# Designing a minibinder against a DUF5640 domain-containing protein

The target is a DUF5640 domain-containing protein from a Clostridiaceae bacterium.

Target sequence: MKKHFKILLPLLLIVALVSCQQEKKPYVGTWADDNMTIILKDDNTFEIKDKDGAIKGTYKVNDDELSLVVEEVFEENPVNENIKVGDEIKVKFKVENDVFSVTYDGKVYDFPKK

Starting binder sequence: PSLEDIIAGLEPFENNPDYGKNVRKAIRSIRELIEALESGAPEEEIGKDLREVKFHIENLREWGQDPDLNLVLDDLEAIVEELEAQ

In silico complex, binder last:
């Protein structure tokens, strides 16, 4: 019948190993404190929102640096009213123990995983 | 219900001291969507207005947490989903 059966089994194992070795993106997820929610998706899109507004766009991670490019602003900008569509925001961040921490204006803010 | 019916259903909540500002913003976003639909605005503009209304639905569920308001939001969400399917 299929003389390639022996080949398919090793290929399945290789695929499984590649999947296990692919680095997890620990920053992907929904992170929130009492006031603000940060959503980082696996497709490199983000949303940051609070009670009064949101920004959306694309992001990149380079070591401990998160770079956000703003593509949409809904109502009031939750980060800084002077940040416009097309602007880039760069912040230092880390993820430890299911907490996303970002340094903004010299202060550390913690956002537990939702 | 129509989008105008939704606006009428939201009005009892528009002066709530905790989330009333956000209800008023939601009403404004719905009026902008109505205007875009009635004027035959481009698909891109209608899509942006739909995304703005969706933001307000999600926001009001999260910060309002009011069962009576949520009934109106359920109706609004159903209309938005129908419009997105077109």
């Amino acid at each position: 019948m299929k003389k390639h059966f022996k080949i398919l089994l090793p290929l399945l194992l290789i695929v499984a190993l590649v999947s296990c070795q692919q680095e997890k993106k620990p920053y992907v997820g929904t992170w929130a404190d009492d006031n603000m929610t940060i959503i980082l998706k696996d497709d490199n899109t983000f949303e940051i929102k609070d009670k009064d507004g949101a920004i959306k766009g694309t992001y990149k991670v380079n070591d401990d640096e998160l770079s956000l490019v703003v593509e949409e602003v809904f109502e009031e900008n939750p980060v800084n009213e002077n940040i416009k569509v097309g602007d880039e925001i760069k912040v230092k961040f880390k993820v430890e123990n299911d907490v996303f921490s970002v340094t903004y204006d010299g202060k550390v803010y913690d956002f537990p995983k939702k | 219900p129509s989008l105008e019916d939704i606006i009428a259903g939201l009005e009892p909540f528009e002066n709530n001291p905790d989330y009333g500002k956000n209800v008023r913003k939601a009403i404004r976003s719905i009026r902008e969507l109505i205007e875009a639909l009635e004027s035959g605005a481009p698909e891109e503009e209608i899509g942006k207005d739909l995304r703005e209304v969706k933001f307000h639905i999600e926001n009001l569920r999260e910060w309002g947490q009011d069962p009576d308001l949520n009934l109106v939001l359920d109706d609004l969400e159903a209309i938005v989903e129908e419009l997105e399917a077109q």

All structures and outcomes here are computed, and none has been checked by experiment.

1. The starting binder is the first baseline, and it receives F55L and N59A in helix 3. Phe55 rests on target Gly53, Ala54 and Phe74, while Asn59 hydrogen-bonds to the target backbone at Asp50 and Lys51. Predicted binding is greatly reduced, and no reliable complex emerges. Losing the aromatic ring, the hydrogen bonds or both may be responsible.

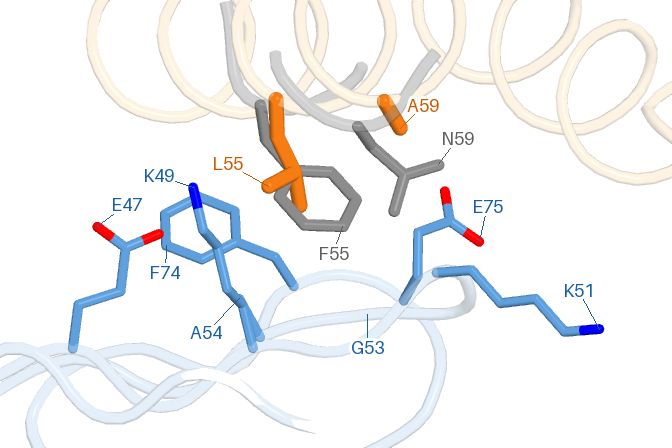
F55L and N59A, with old side chains in gray, new ones in orange and target residues, including Lys51, Ala54 and Phe74, in blue. Only one of the repeated predictions is pictured each time, with dashes for its possible hydrogen bonds; a bond that most other predictions lack is treated as absent in the text.

2. This candidate combines N22I, F55Y and W63Q. Asn22 grazes target Lys51 and Asp52, Phe55 covers the patch around target Phe74, and Trp63 lies against target Asn35 and Lys51. The combination is computed to be unfavorable, and the binder cannot be placed with confidence. Added polarity at two packing positions is one possible cause.

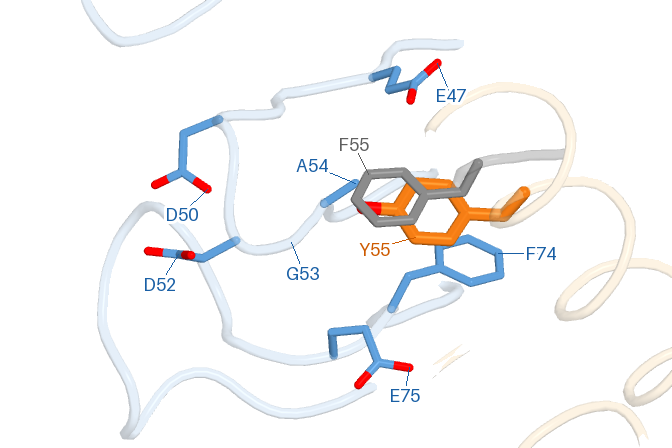
F55Y beside target Gly53, Ala54 and Phe74.

3. The substitutions are K25N, N59H and E62W. Lys25 touches target Glu75 and pairs with Glu76, Asn59 bonds to the target backbone, and Glu62 hardly reaches target Thr37 and Lys49. Predicted binding is improved, and this candidate becomes the baseline. Trp62 now packs against Thr37 and Lys49, His59 keeps the bond to target Asp50 and the contact with Lys51, and binder Trp63 gains a bond to the Asp50 backbone. Asn25 retains only the Glu75 contact, and binder Arg51 and Glu52 leave target Phe74. The new packing plausibly outweighs these losses, though no single substitution can be credited.

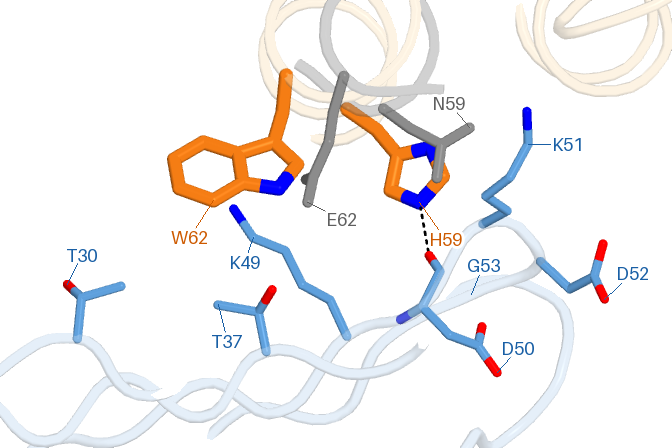
N59H and E62W near target Thr37, Lys49, Asp50 and Lys51.

4. E52G removes a helix 3 glutamate that sits near the like charge of target Glu75. The substitution is computed to be unfavorable and is dropped. Gly52 only brushes target Phe74. Glycine tends to destabilize helices and offers little packing surface, which may cost more than relief of the repulsion returns.

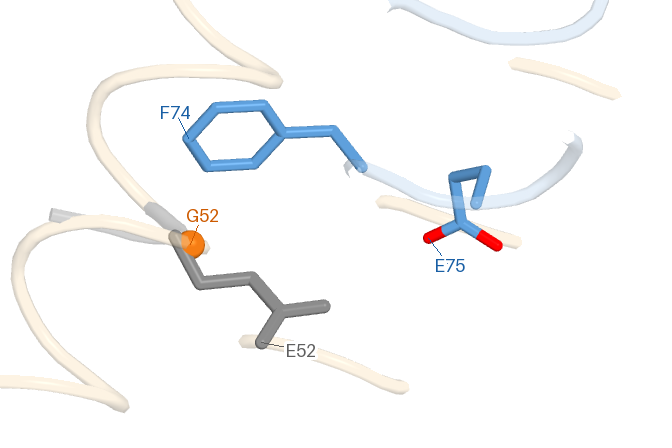
E52G next to target Phe74 and Glu75.

5. W63Y exchanges one aromatic residue for another in helix 3. Trp63 contacts target Asp50 and Lys51 and hydrogen-bonds to the Asp50 backbone. Predicted binding is greatly improved, so Tyr63 joins the baseline. It preserves those interactions and adds both packing and a backbone hydrogen bond at target Lys49. The smaller ring, tipped with a hydroxyl, probably fits this strand better than the bulky indole.

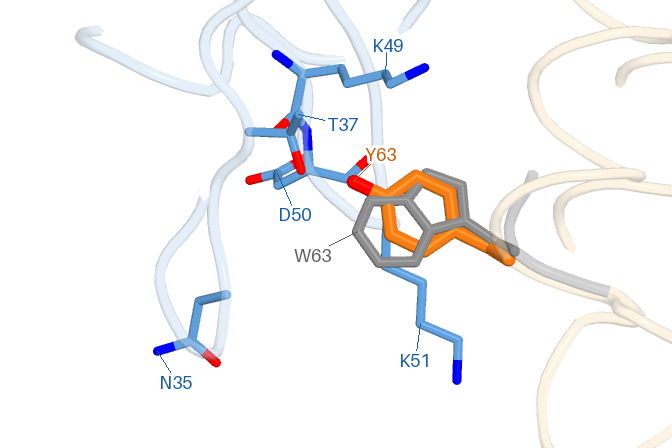
W63Y alongside target Lys49, Asp50 and Lys51.

6. P12A in helix 1 and E32N in helix 2 alter residues with no persistent target contact. Predicted binding is essentially unchanged, and neither is kept. The new residues also stay clear of the target. Binder Glu58 is no longer close to the like charge of target Glu47, with no evident benefit.

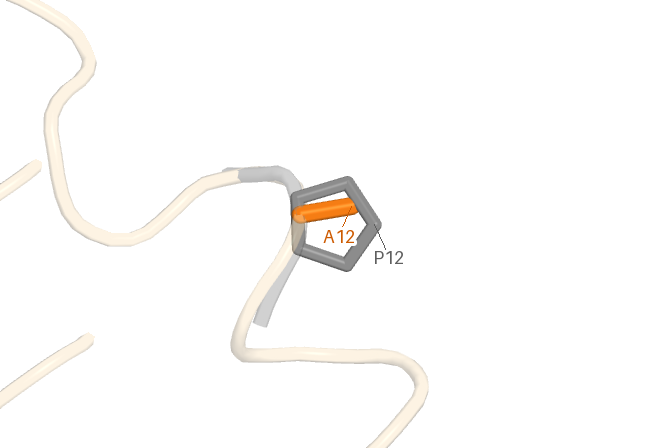
P12A, with no target residue near enough to be drawn.

7. D18E, R51S and Y63V are made together. The backbone of loop residue Asp18 bonds to target Lys51, Arg51 forms a salt bridge with target Glu72, and Tyr63 engages target Lys49 through Lys51. The set is computed to be unfavorable. Glu18 keeps the backbone bond, but Ser51 offers Glu72 only a hydrogen bond, and Val63 retains just the Lys51 packing. Although binder Trp62 gains contact with target Asp50, the shorter side chains at 51 and 63 probably give up too much.

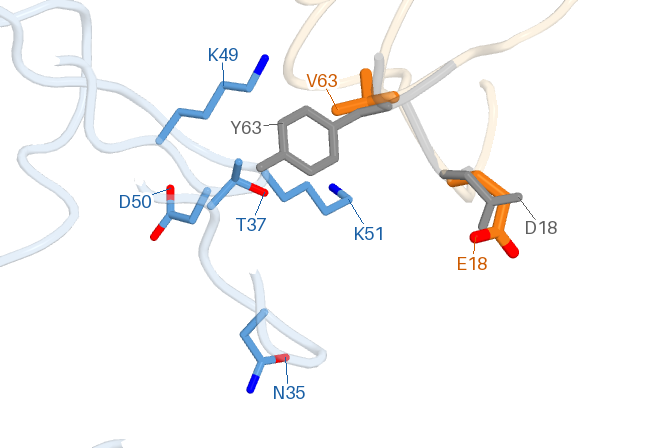
Y63V and D18E near target Lys49, Asp50 and Lys51.

8. K21Q neutralizes a helix 2 lysine that forms salt bridges with target Asp52 and Glu76. Predicted binding is reduced, and the lysine stays. Gln21 makes no lasting contact, which suggests that a positive charge is needed to hold these two acidic loop residues.

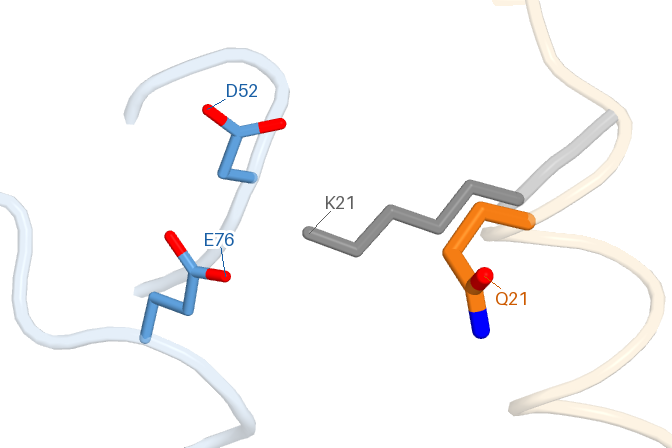
K21Q with target Asp52 and Glu76.

9. E77A shortens a helix 4 residue that does not engage the target. The computed effect is neutral, and the baseline stands. Ala77 is likewise outside the interface, and the separation of binder Glu58 from target Glu47 again brings no apparent gain.

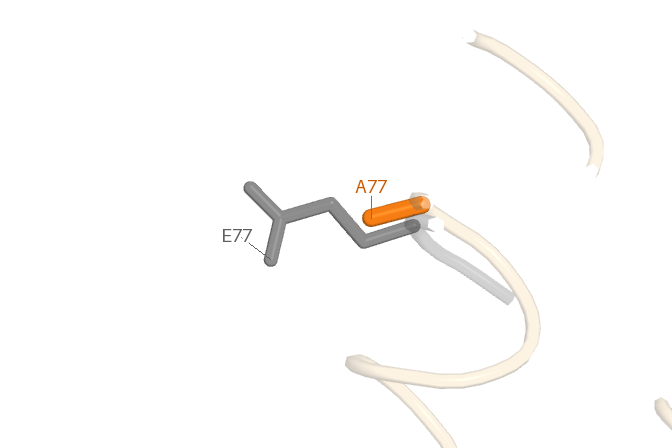
E77A, with no target residue in drawing range.

10. This candidate carries N25G, E52L and F55E. Asn25 touches target Glu75, Glu52 lies near that same acid, and Phe55 packs against target Ala54 and Phe74. The result is computed to be strongly unfavorable. Leu52 and Glu55 contact Phe74, as do binder His56 and His59, and Glu55 pairs with target Lys56. However, Glu55 loses Ala54 and approaches the negative charge of target Glu72, while Gly25 scarcely reaches Glu75. The binder also loses its links from Asp18 to target Lys51 and from Lys21 to target Asp52. The new contacts apparently cannot compensate for these disruptions.

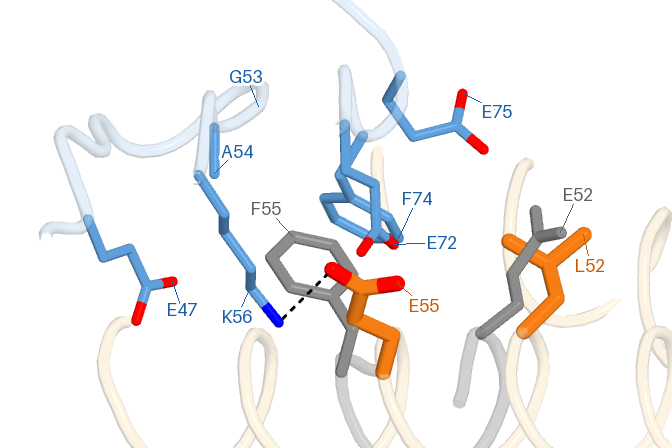
F55E and E52L among target Ala54, Lys56, Glu72 and Phe74.

11. S29A in helix 2 is paired with E77A, and neither original residue has a steady partner on the target. Predicted binding stays about the same, so the pair is not adopted. Both alanines remain out of contact, which probably explains the tolerance.

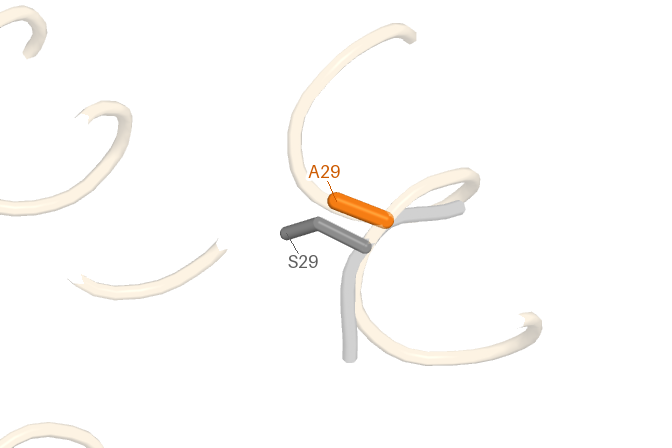
S29A, with no target residue close enough to show.

12. R28E and R51E reverse two charges. Arg28 in helix 2 forms a salt bridge with target Glu75, and Arg51 in helix 3 forms one with target Glu72. Predicted binding is sharply reduced, with no dependable bound arrangement. Two attractions presumably become repulsions along this acidic stretch, though the share of each is unknown.

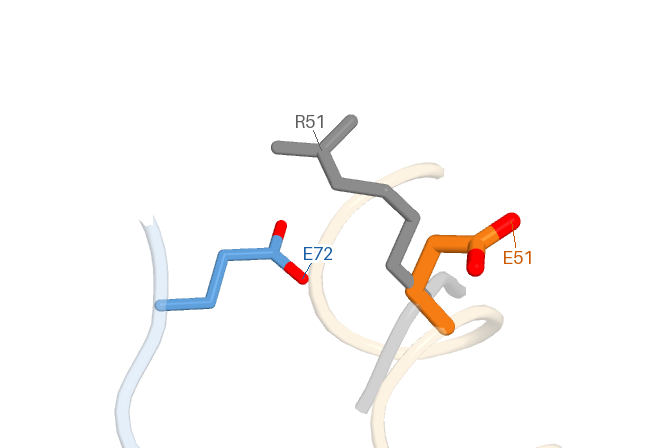
R51E opposite target Glu72.

13. E58D and H59W change neighbors in helix 3. Glu58 lies near target Glu47, while His59 bonds to the backbone of target Asp50 and leans on Lys51. The pair is computed to be highly unfavorable, and the binder's placement becomes uncertain. Tryptophan may be too large for a site that accommodates asparagine and histidine, but Asp58 could also contribute.

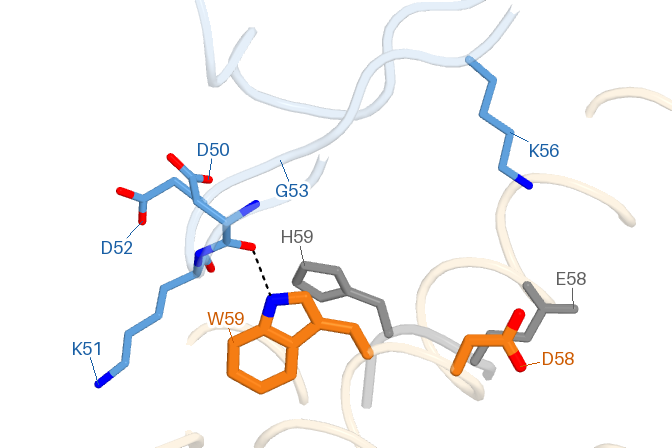
H59W and E58D near target Asp50, Lys51 and Lys56.

14. P12A is now made alone, replacing a proline that has no regular contact with the target. Predicted binding is effectively unchanged, and the proline is retained. Ala12 finds no partner either, consistent with candidate 6.

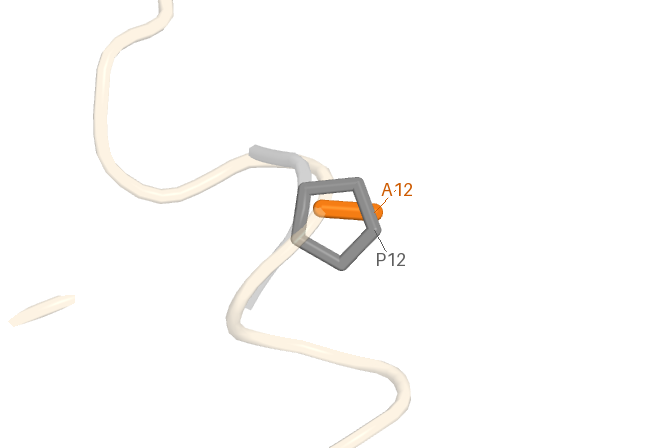
P12A, with the target too distant to be drawn.

15. F55H is combined with the reversion Y63W. Phe55 sits on target Ala54 and Phe74, and Tyr63 packs along target Lys49 through Lys51, making two hydrogen bonds to the backbone. A large reduction in predicted binding follows, and no trustworthy complex is obtained. This sequence differs from candidate 3 only at position 55, so the smaller, more polar histidine is the likely reason that a defined interface disappears.

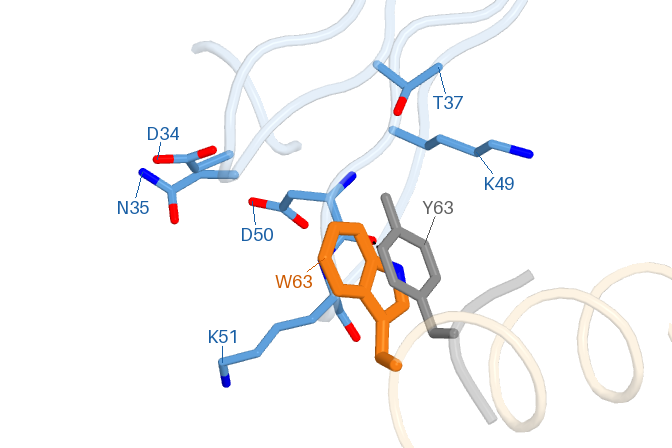
Y63W beside target Asn35, Lys49, Asp50 and Lys51.

16. E52N, W62F and Y63F all fall in helix 3. Glu52 is close to target Glu75, Trp62 contacts target Thr30 and Lys49 in this baseline, and Tyr63 bonds to the target backbone at Lys49 and Asp50. Together they are computed to be unfavorable. Asn52 skims target Phe74, and Phe62 packs against target Thr37 and Lys49. Phe63 keeps the ring contacts but loses both hydrogen bonds. The missing hydroxyl is a reasonable suspect, although its effect is not isolated.

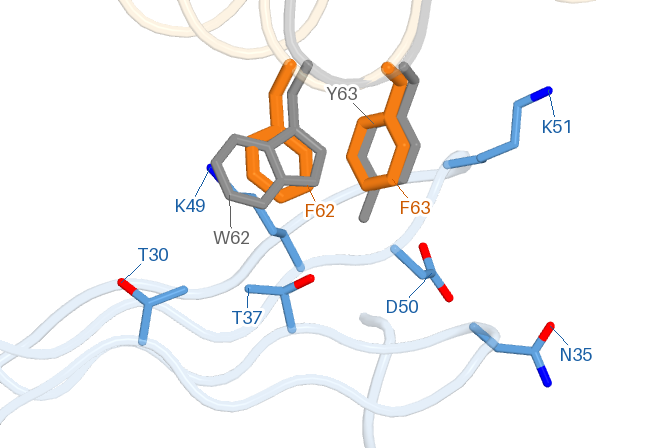
Y63F and W62F with target Thr30, Thr37, Lys49, Asp50 and Lys51.

17. S29A is joined by G64A in helix 3, at two positions without sustained target contact. Predicted binding is improved, and both substitutions enter the baseline. Neither alanine engages the target. Binder Phe55 gains contact with target Gly53 and binder Trp62 with target Asp50, while binder Glu58 moves clear of target Glu47. Binder Tyr63 loses its packing on target Lys49 and its bond to Asp50. These mixed shifts do not clearly explain the gain. Since S29A has no apparent effect in candidate 11, Ala64 is the likelier cause, perhaps by steadying the helix.

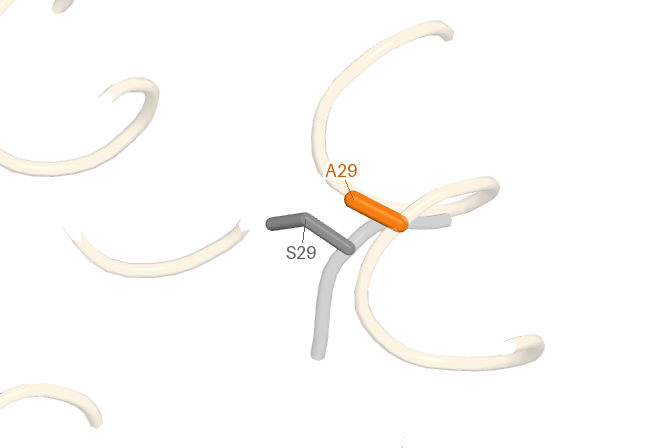
S29A, with no target residue near enough to appear.

18. The substitutions are N25R, F55I and W62D. Asn25 contacts target Glu75, Phe55 covers target Gly53, Ala54 and Phe74, and Trp62 rests on target Lys49 and Asp50. This candidate is computed to be markedly unfavorable and has no well-defined position on the target. Removing two aromatic surfaces probably weakens packing, and Asp62 may also be repelled by Asp50.

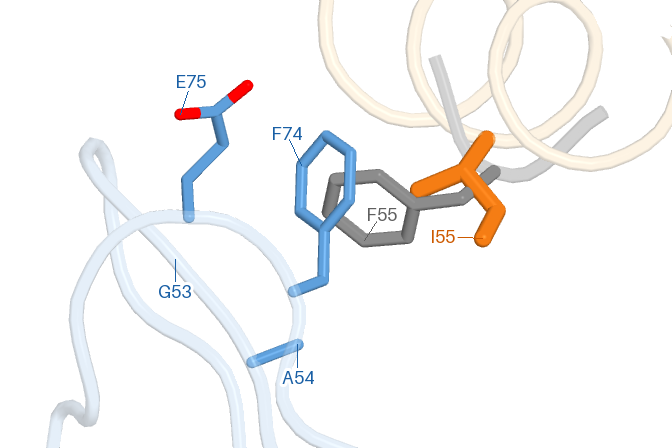
F55I near target Gly53, Ala54 and Phe74.

19. N22E, F55Y and Y63D are introduced together. Asn22 now bonds to the backbone of target Lys51, Phe55 occupies the patch at target Phe74, and Tyr63 packs against Lys51. Predicted binding is much reduced, and the modelled complex is unreliable. Two new carboxylates near target Asp50 and Asp52, the lost ring at 63 and the added hydroxyl at 55 could each play a part.

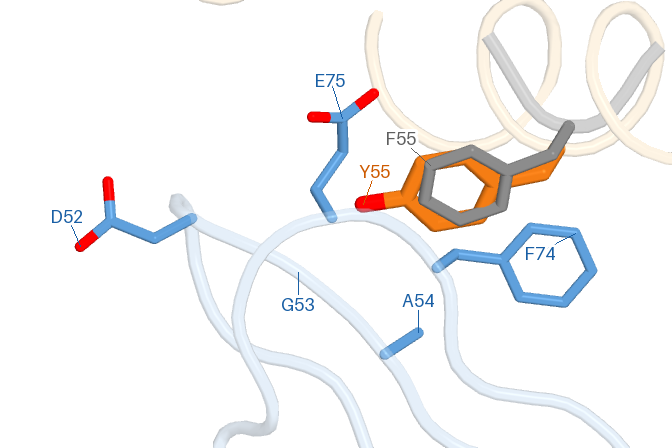
F55Y with target Asp52, Gly53, Ala54 and Phe74.

The best design overall is candidate 17, which carries K25N, S29A, N59H, E62W, W63Y and G64A. Its interface is modelled with confidence, and its predicted binding is greatly improved over the start.

Final binder sequence: PSLEDIIAGLEPFENNPDYGKNVRNAIRAIRELIEALESGAPEEEIGKDLREVKFHIEHLRWYAQDPDLNLVLDDLEAIVEELEAQ

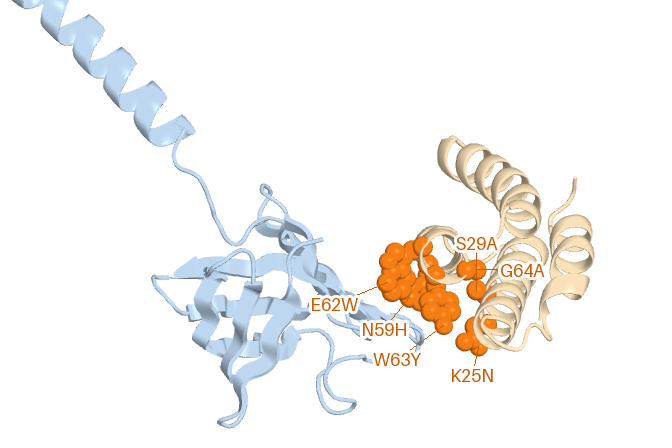
The final complex, with the target in pale blue, the binder in pale orange and side chains that differ from the start as orange spheres.

The predictions favor a binder whose helix 3 lays aromatic side chains across the target's strands. Phenylalanine suits position 55, over target Gly53, Ala54 and Phe74. Every candidate replacing it fares worse, although each carries other substitutions too. Along target Lys49 through Lys51, the preferred set is a moderately sized hydrogen-bonding residue such as histidine at 59, tryptophan at 62 and tyrosine at 63, with the tyrosine supported most directly.

Around this core, the predictions favor positive charges facing the target's acids: binder Lys21 toward Asp52 and Glu76, binder Arg28 toward Glu75, and binder Arg51 toward Glu72. Binder Asn25 and His56 add contacts with target Glu75, and alanine appears preferable to glycine at binder position 64. The computed results argue against neutralizing or reversing those positive charges, replacing the aromatic residues with small or acidic ones, and introducing glycine into helix 3.